# Fitting a nanobody to a mycobacterial DUF2694 protein

A helical arginine stands out on the target, a DUF2694 domain-containing protein from Mycobacteriaceae: it meets both acidic side chains and backbone in the starting nanobody's CDR2 loop. Nothing here is measured in a lab; structures and outcomes alike are computed predictions.

Target sequence: MTSNDNLPLSEQAFLARTPDDAVLVRNAVKGHILGVQLEPKAMLDTMYELSQRIVACADVAYLQGQVALREQMEDAKLDPVCYADFPTQRDLAAARDRLRNL

Starting nanobody: QVQLVESGGGMVQPGGSLRLSCAASGFNIRKYRISWVRRAPGKGPEWVSYIEPFDGSTDYADSVKGRFTISRDNAKNTLYLQMNSLKPEDTALYYCARDALDLRPRSYDIWGQGTQVTVSS

Structure prediction before any mutation:
Amino acid sequence: MTSNDNLPLSEQAFLARTPDDAVLVRNAVKGHILGVQLEPKAMLDTMYELSQRIVACADVAYLQGQVALREQMEDAKLDPVCYADFPTQRDLAAARDRLRNL
Amino acid sequence: QVQLVESGGGMVQPGGSLRLSCAASGFNIRKYRISWVRRAPGKGPEWVSYIEPFDGSTDYADSVKGRFTISRDNAKNTLYLQMNSLKPEDTALYYCARDALDLRPRSYDIWGQGTQVTVSS
């Protein structure tokens, strides 16, 4: 239905970022990281704080891809057993909330 | 063809309400972060609100929190901004914009033409 959505899901990327845009992570649907951007203000964090923000950001990016896969299977009317173990919108929302609180 | 079209702007008195619409074509709004951005006369663009893909989590600029509500209707492929308790400071050209999937903050790859909101005191 859309020009960007005409790409196979396997070719799409999923982006997550911290609320202050200090950390951005871009993931492939299969889960590997395509890129990380750290803005100068991210370097004011302690190493521990920065690592937590990067991991949380990557989790959100990954979960977007997994929810997209789940929805693709639902839209194709596959037997629910095929996607029952995939993350849900609720899991994604929880991950975004954790990221927002870091 | 990928397109965003805003509508619903107009003139309103302070304290009034308006609902803006942003109709998308050529792509599925559910799959992207879509933002409202406004440009007041003589000023640069100001982010107002966004809605996240899939789960629909939202956020707002401090200046509009509690007064504005972003939402979307996936069946109509349309984004909305409900604006309540409008102030003269809200006078601006309002755009909807699709987040680009790149590693740059506040990067948008598709914009609508904008819809004018005027709050006369």
């Amino acid at each position: 239905m859309t020009s960007n959505d005409n790409l196979p899901l396997s070719e799409q990327a999923f982006l997550a970022r911290t609320p202050d845009d200090a950390v951005l992570v871009r993931n492939a649907v299969k889960g590997h990281i395509l890129g990380v951007q750290l803005e100068p203000k991210a370097m004011l964090d302690t190493m521990y704080e920065l690592s937590q923000r990067i991991v949380a950001c990557a989790d959100v990016a990954y979960l977007q891809g997994q929810v997209a896969l789940r929805e693709q299977m639902e839209d194709a009317k596959l037997d629910p057993v095929c996607y029952a173990d995939f993350p849900t919108q609720r899991d994604l929302a929880a991950a975004r909330d954790r990221l927002r609180n870091l | 063809q990928v397109q965003l079209v805003e509508s619903g702007g107009g003139m309103v008195q302070p304290g009034g309400s308006l609902r803006l619409s942003c109709a998308a074509s050529g792509f599925n709004i559910r799959k992207y972060r879509i933002s409202w951005v406004r440009r007041a006369p003589g000023k640069g663009p100001e982010w107002v609100s966004y809605i996240e893909p899939f789960d629909g989590s939202t956020d707002y600029a401090d200046s509009v929190k509690g007064r504005f509500t972003i939402s979307r209707d996936n069946a109509k492929n349309t984004l909305y901004l409900q604006m309540n308790s409008l102030k003269p400071e809200d006078t601006a050209l309002y755009y909807c914009a699709r987040d680009a999937l790149d590693l740059r903050p506040r990067s948008y790859d598709i914009w609508g033409q904008g819809t004018q909101v005027t709050v006369s005191s």

Numbering runs sequentially along each chain, not by an antibody scheme, making that arginine target R96. Elsewhere, binder F54 rests against target V67, A68 and E71, while binder L103 lies across the target's strands. Each mutant is made from the best design so far and compared with it.

## L101I

Q: Does binding get better or worse with L101I?

A: Much worse, the prediction says. In CDR3, binder L101 makes a backbone hydrogen bond to target R26, but the mutant cannot be placed reliably. Isoleucine branches closer to the backbone and may disturb the loop shape behind that bond.

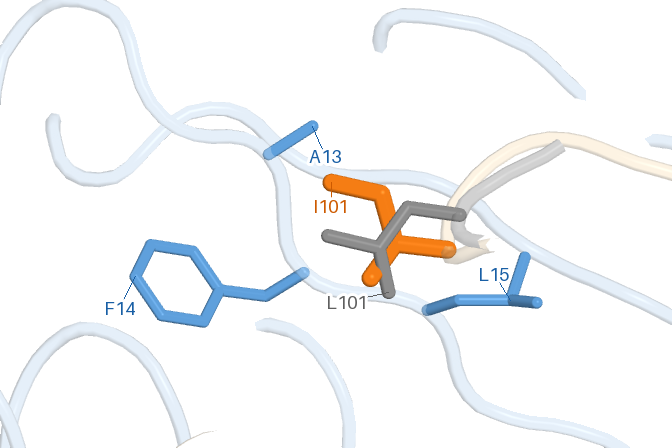
L101I overlaid on the earlier pose near target A13, F14 and L15, with the old side chain gray, the new one orange and target residues blue. In every panel, a dashed line is a polar contact in that particular model; a bond that most other predictions lack is treated as absent in the text.

## R98E

Q: Is the R98E mutant a better binder than the best design so far?

A: No, it is predicted to be far poorer. Binder R98, in CDR3, has no consistent target partner, yet glutamate leaves the binding arrangement uncertain. Contacts do not explain this; reversing the charge may unsettle an already acidic loop.

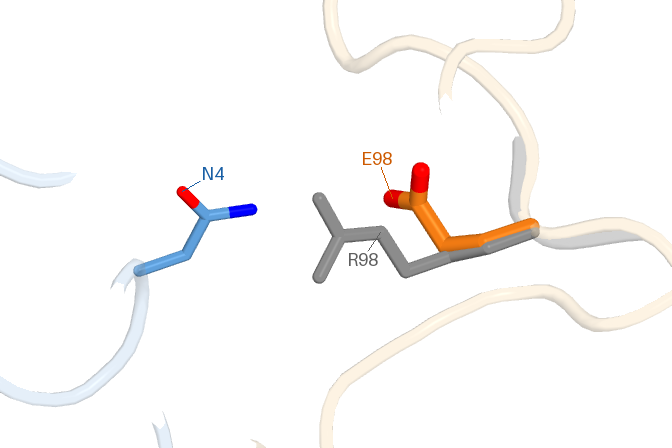
R98E overlaid on the earlier pose near target N4.

## R98Y

Q: Is R98Y likely to reinforce the interaction?

A: No, it is expected to undermine it severely. A neutral aromatic ring at the same CDR3 position also yields no dependable complex. Added negative charge therefore cannot explain both results, and the loop may need arginine itself.

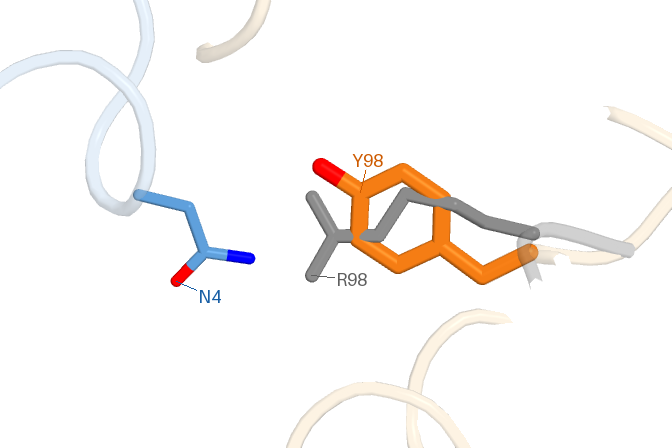
R98Y overlaid on the earlier pose near target N4.

## R106Y

Q: Does R106Y strengthen or weaken the complex?

A: It greatly weakens the modelled complex. Binder R106 in CDR3 only grazes target R17 and D21, whereas tyrosine sits against D21 and hydrogen-bonds to it. The added contact does not explain the loss; perhaps a positive charge near that aspartate matters more.

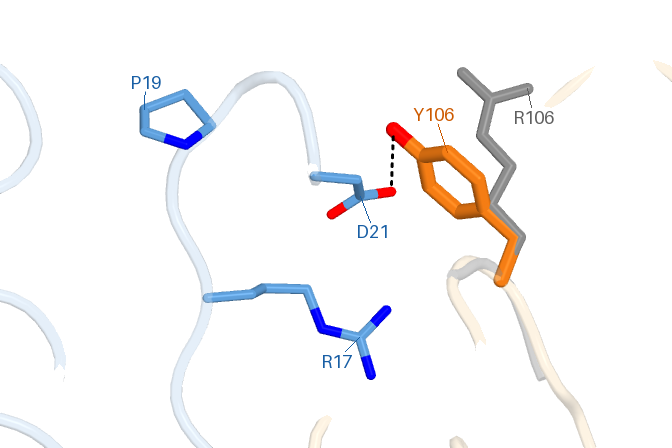
R106Y with target R17, P19 and D21.

## N28H

Q: With N28H, is binding tightened or loosened?

A: Seemingly neither, as computed. Histidine keeps this CDR1 position's backbone hydrogen bond to target D5 and adds further hydrogen bonding and packing there. These bring no evident benefit, so the binder keeps N28.

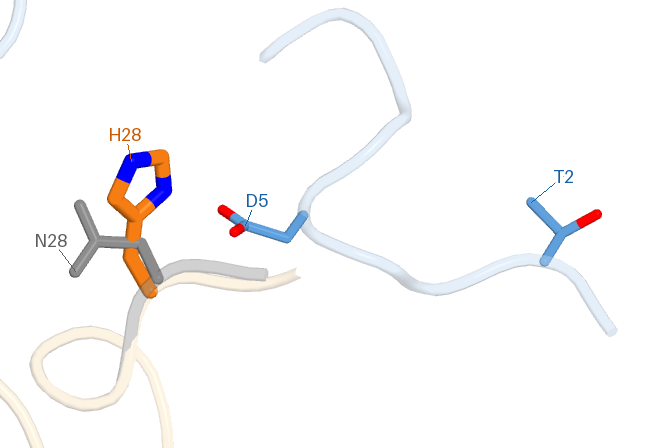
N28H with target T2 and D5.

## R30E and R106Y

Q: Does binding get better or worse with R30E and R106Y together?

A: Far worse, by prediction, with no reliable placement. Binder R30 in CDR1 forms a salt bridge with target E71, which glutamate would probably repel. However, the CDR3 replacement R106Y is damaging alone, so the share due to R30E is unknown.

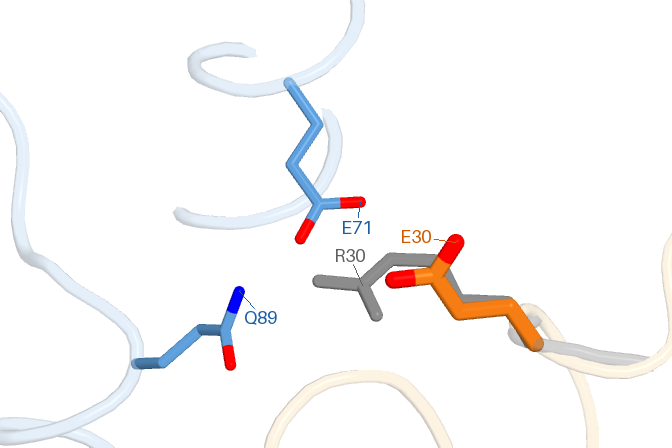
R30E overlaid on the earlier pose near target E71 and Q89.

## F27H and D55L

Q: Do F27H and D55L make a better binder than the best design so far?

A: No, a much poorer one is predicted, and its position on the target is unresolved. Binder F27 in CDR1 only brushes target S3 and D5. Binder D55 in CDR2 nestles against target Q89, L92, A93 and R96, forming a salt bridge with the arginine. Leucine cannot supply that charge, while histidine might disturb CDR1's fold. Either could be responsible.

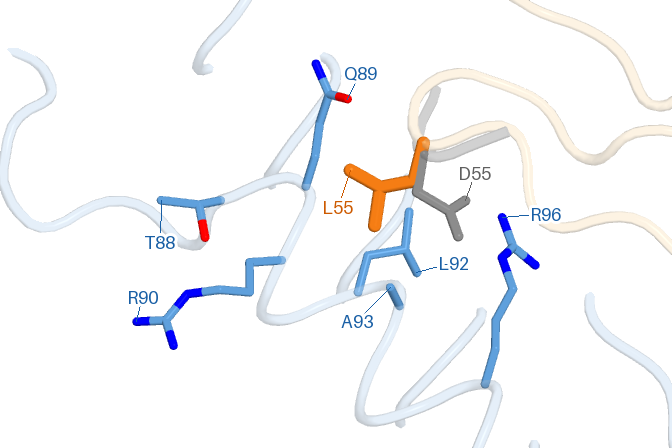
D55L overlaid on the earlier pose near target Q89, L92, A93 and R96.

## P53G

Q: Is the interaction likely to be reinforced by P53G?

A: No, it is predicted to suffer badly. Binder P53 makes a backbone hydrogen bond to target R96, and with glycine no convincing complex emerges. Proline's rigidity plausibly holds CDR2 in shape against this helix.

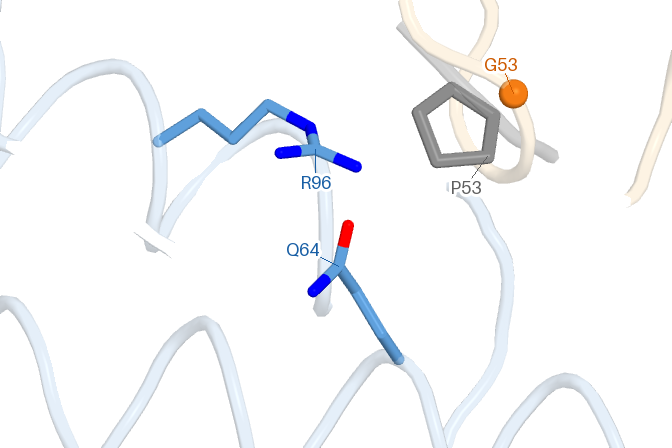
P53G overlaid on the earlier pose near target Q64 and R96.

## D99E

Q: Does D99E strengthen or weaken the complex?

A: It strengthens it, according to the prediction. Binder D99 in CDR3 forms a salt bridge with target R17; glutamate preserves the bridge and also lies against the arginine. Its extra methylene probably gives the same charge a more comfortable reach. D99E is carried forward.

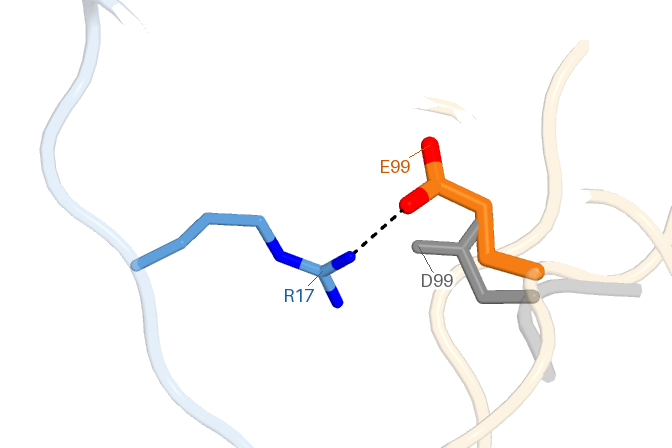
D99E with target R17.

## D102G and R106Y

Q: With D102G and R106Y, is binding tightened or loosened?

A: Greatly loosened, as modelled, leaving no trustworthy arrangement. In CDR3, binder D102 only skims target L15, but binder R106 now has a salt bridge to target D21 that tyrosine cannot make. R106Y may account for the loss, though glycine could also slacken the loop.

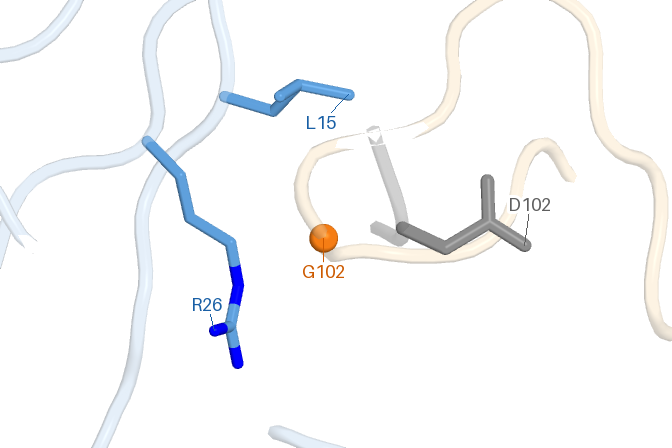
D102G overlaid on the earlier pose near target L15 and R26.

## D102Q

Q: Does binding get better or worse with D102Q?

A: Most likely neither, the prediction suggests. Aspartate makes glancing contact with target L15, and glutamine does likewise with target L15 and L24. The charge seems dispensable at this CDR3 position, but with no gain, the binder keeps D102.

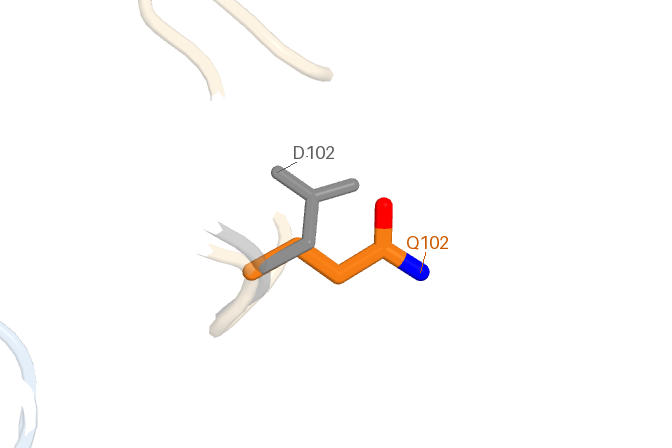
D102Q, with no target residue close enough to be drawn.

## F54Y

Q: Is the F54Y mutant a better binder than the best design so far?

A: No, they are predicted to be on par. Binder F54 in CDR2 now sits among target F14, Q64, V67, A68, E71 and L92. Tyrosine retains only V67, A68 and E71, yet its similar ring apparently serves this largely nonpolar patch about as well. Phenylalanine stays.

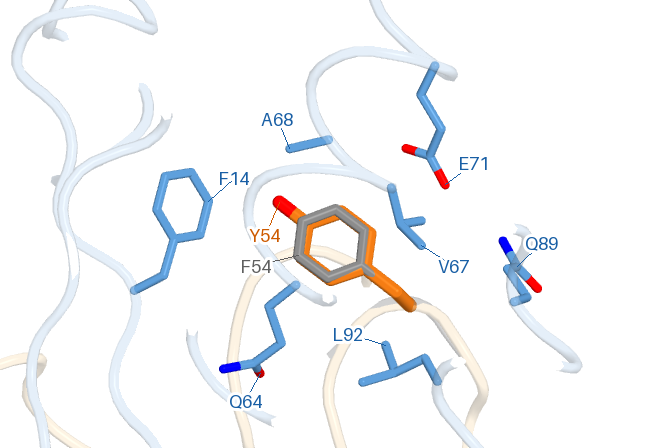
F54Y with target F14, Q64, V67, A68, E71 and L92.

## K31Q and G56P

Q: Are K31Q and G56P likely to reinforce the interaction?

A: Yes, the computed interaction is reinforced. In CDR1, lysine lightly contacts target D5 and Q12, and glutamine is just as peripheral beside target Q12 and F14. In CDR2, proline grazes target Q89, where glycine has no lasting partner.

Other contacts shift too. Binder D55 gains a backbone hydrogen bond to target R96, binder R98 a salt bridge with target D5, and binder L103 contact with target L15. Binder N28 loses its backbone bond to target D5, while binder D55 and L101 lose their packing against target Q89 and N4, respectively. Proline may stiffen CDR2 and help reseat the nanobody, but neither replacement is tested alone. Both are carried forward.

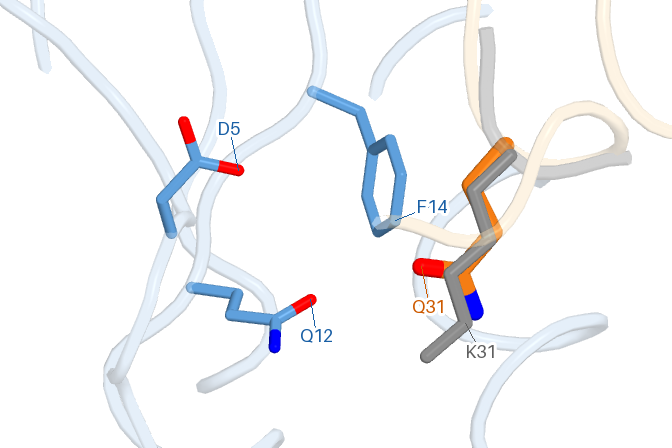
K31Q with target D5, Q12 and F14.

## E52D

Q: Does E52D strengthen or weaken the complex?

A: It sharply weakens the predicted complex. Binder E52 in CDR2 leans against target R96, whereas the aspartate mutant finds no reliable fit. The charge is unchanged, so shorter reach is the likely problem.

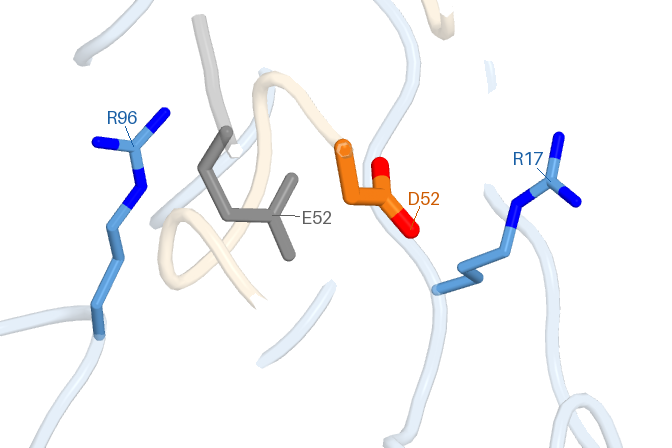
E52D overlaid on the earlier pose near target R17 and R96.

## Y32Q

Q: With Y32Q, is binding tightened or loosened?

A: Tightened, by the look of the prediction. Binder Y32 in CDR1, initially hydrogen-bonded to target D5, now only brushes target N4 and D5. Glutamine keeps just a faint contact with N4, so contacts do not explain the gain. A smaller, flexible side chain may sit more easily here. Y32Q is carried forward.

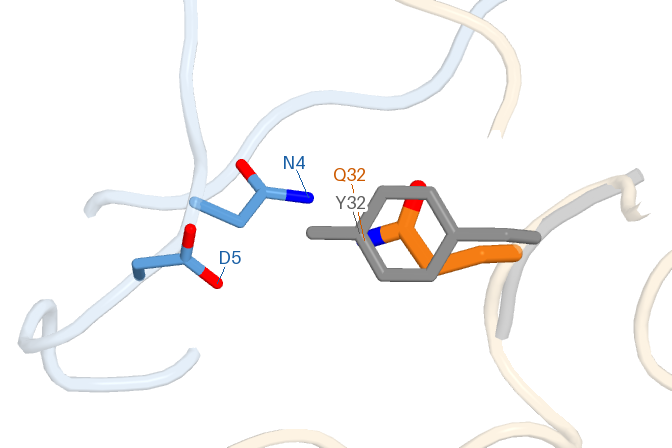
Y32Q with target N4 and D5.

## F54H

Q: Does binding get better or worse with F54H?

A: Worse, according to the prediction. Histidine in CDR2 stays against target V67, A68 and E71 and hydrogen-bonds to E71, but loses target F14, Q64 and L92. Binder R30 also trades a hydrogen bond to target Q89 for a salt bridge with target D75. Tyrosine gives up the same packing without penalty, so histidine's smaller, more polar ring is the likelier cause.

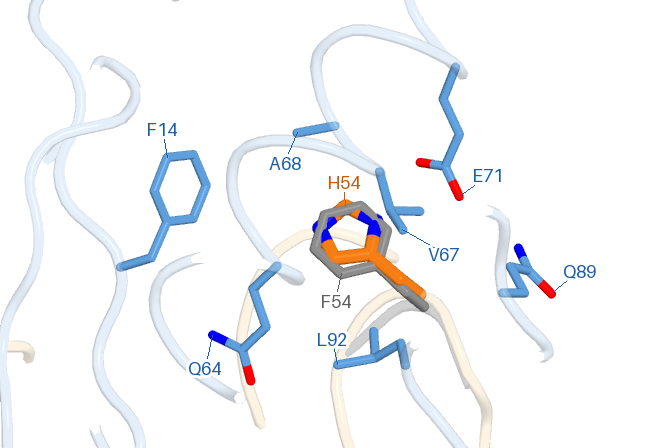
F54H with target F14, Q64, V67, A68, E71 and L92.

## G26Y

Q: Is the G26Y mutant a better binder than the best design so far?

A: No, their predicted binding is about equal. Binder G26 in CDR1 scarcely reaches target D5, and tyrosine finds no consistent partner. The added ring seems to lie outside the interface, and glycine stays.

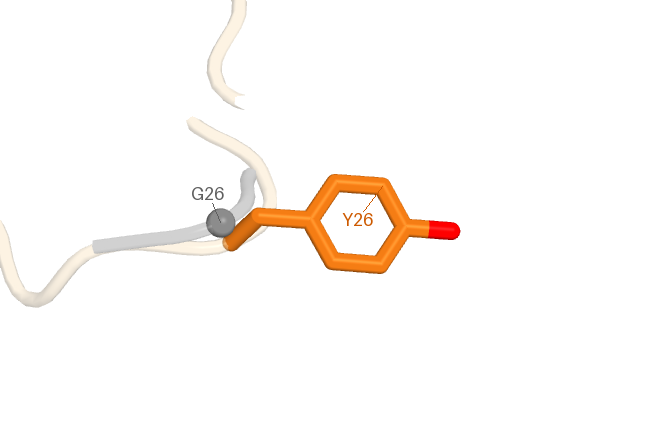
G26Y, with no target residue close enough to be drawn.

## What this target wants from a binder

The best design overall carries K31Q, Y32Q, G56P and D99E. It is predicted to bind far better than the starting nanobody, with a confidently modelled interface.

Final nanobody: QVQLVESGGGMVQPGGSLRLSCAASGFNIRQQRISWVRRAPGKGPEWVSYIEPFDPSTDYADSVKGRFTISRDNAKNTLYLQMNSLKPEDTALYYCAREALDLRPRSYDIWGQGTQVTVSS

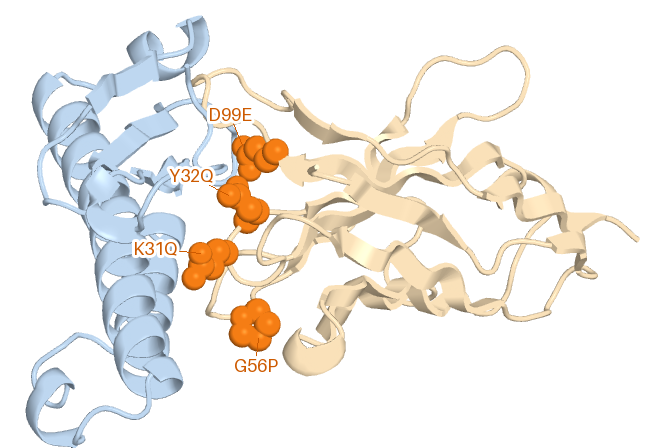
The whole final complex, with the target pale blue, the binder pale orange and side chains that differ from the start as orange spheres.

At the target's helices, the predictions favor phenylalanine or tyrosine at binder position 54, with binder E52, P53 and D55 gathered around target R96. At the strands, the favored design spreads the nonpolar binder L103 over target L15, L24, V25, R26, G35 and Q37, while binder L101 makes a backbone bond to R26. Binder P105 rests nearby against target D21, L24 and E39.

Around these patches, the predictions favor complementary charges with enough reach: binder E99 for target R17, and binder R30, R98 and R106 for target E71, D5 and D21, respectively. They also favor binder Q32, and Q31 together with P56.

They argue against shortening binder E52, making P53 flexible, moving the branch in L101, putting histidine at position 54 or giving up the arginines at 98 and 106. An extra hydrogen bond alone is no assurance of better predicted binding.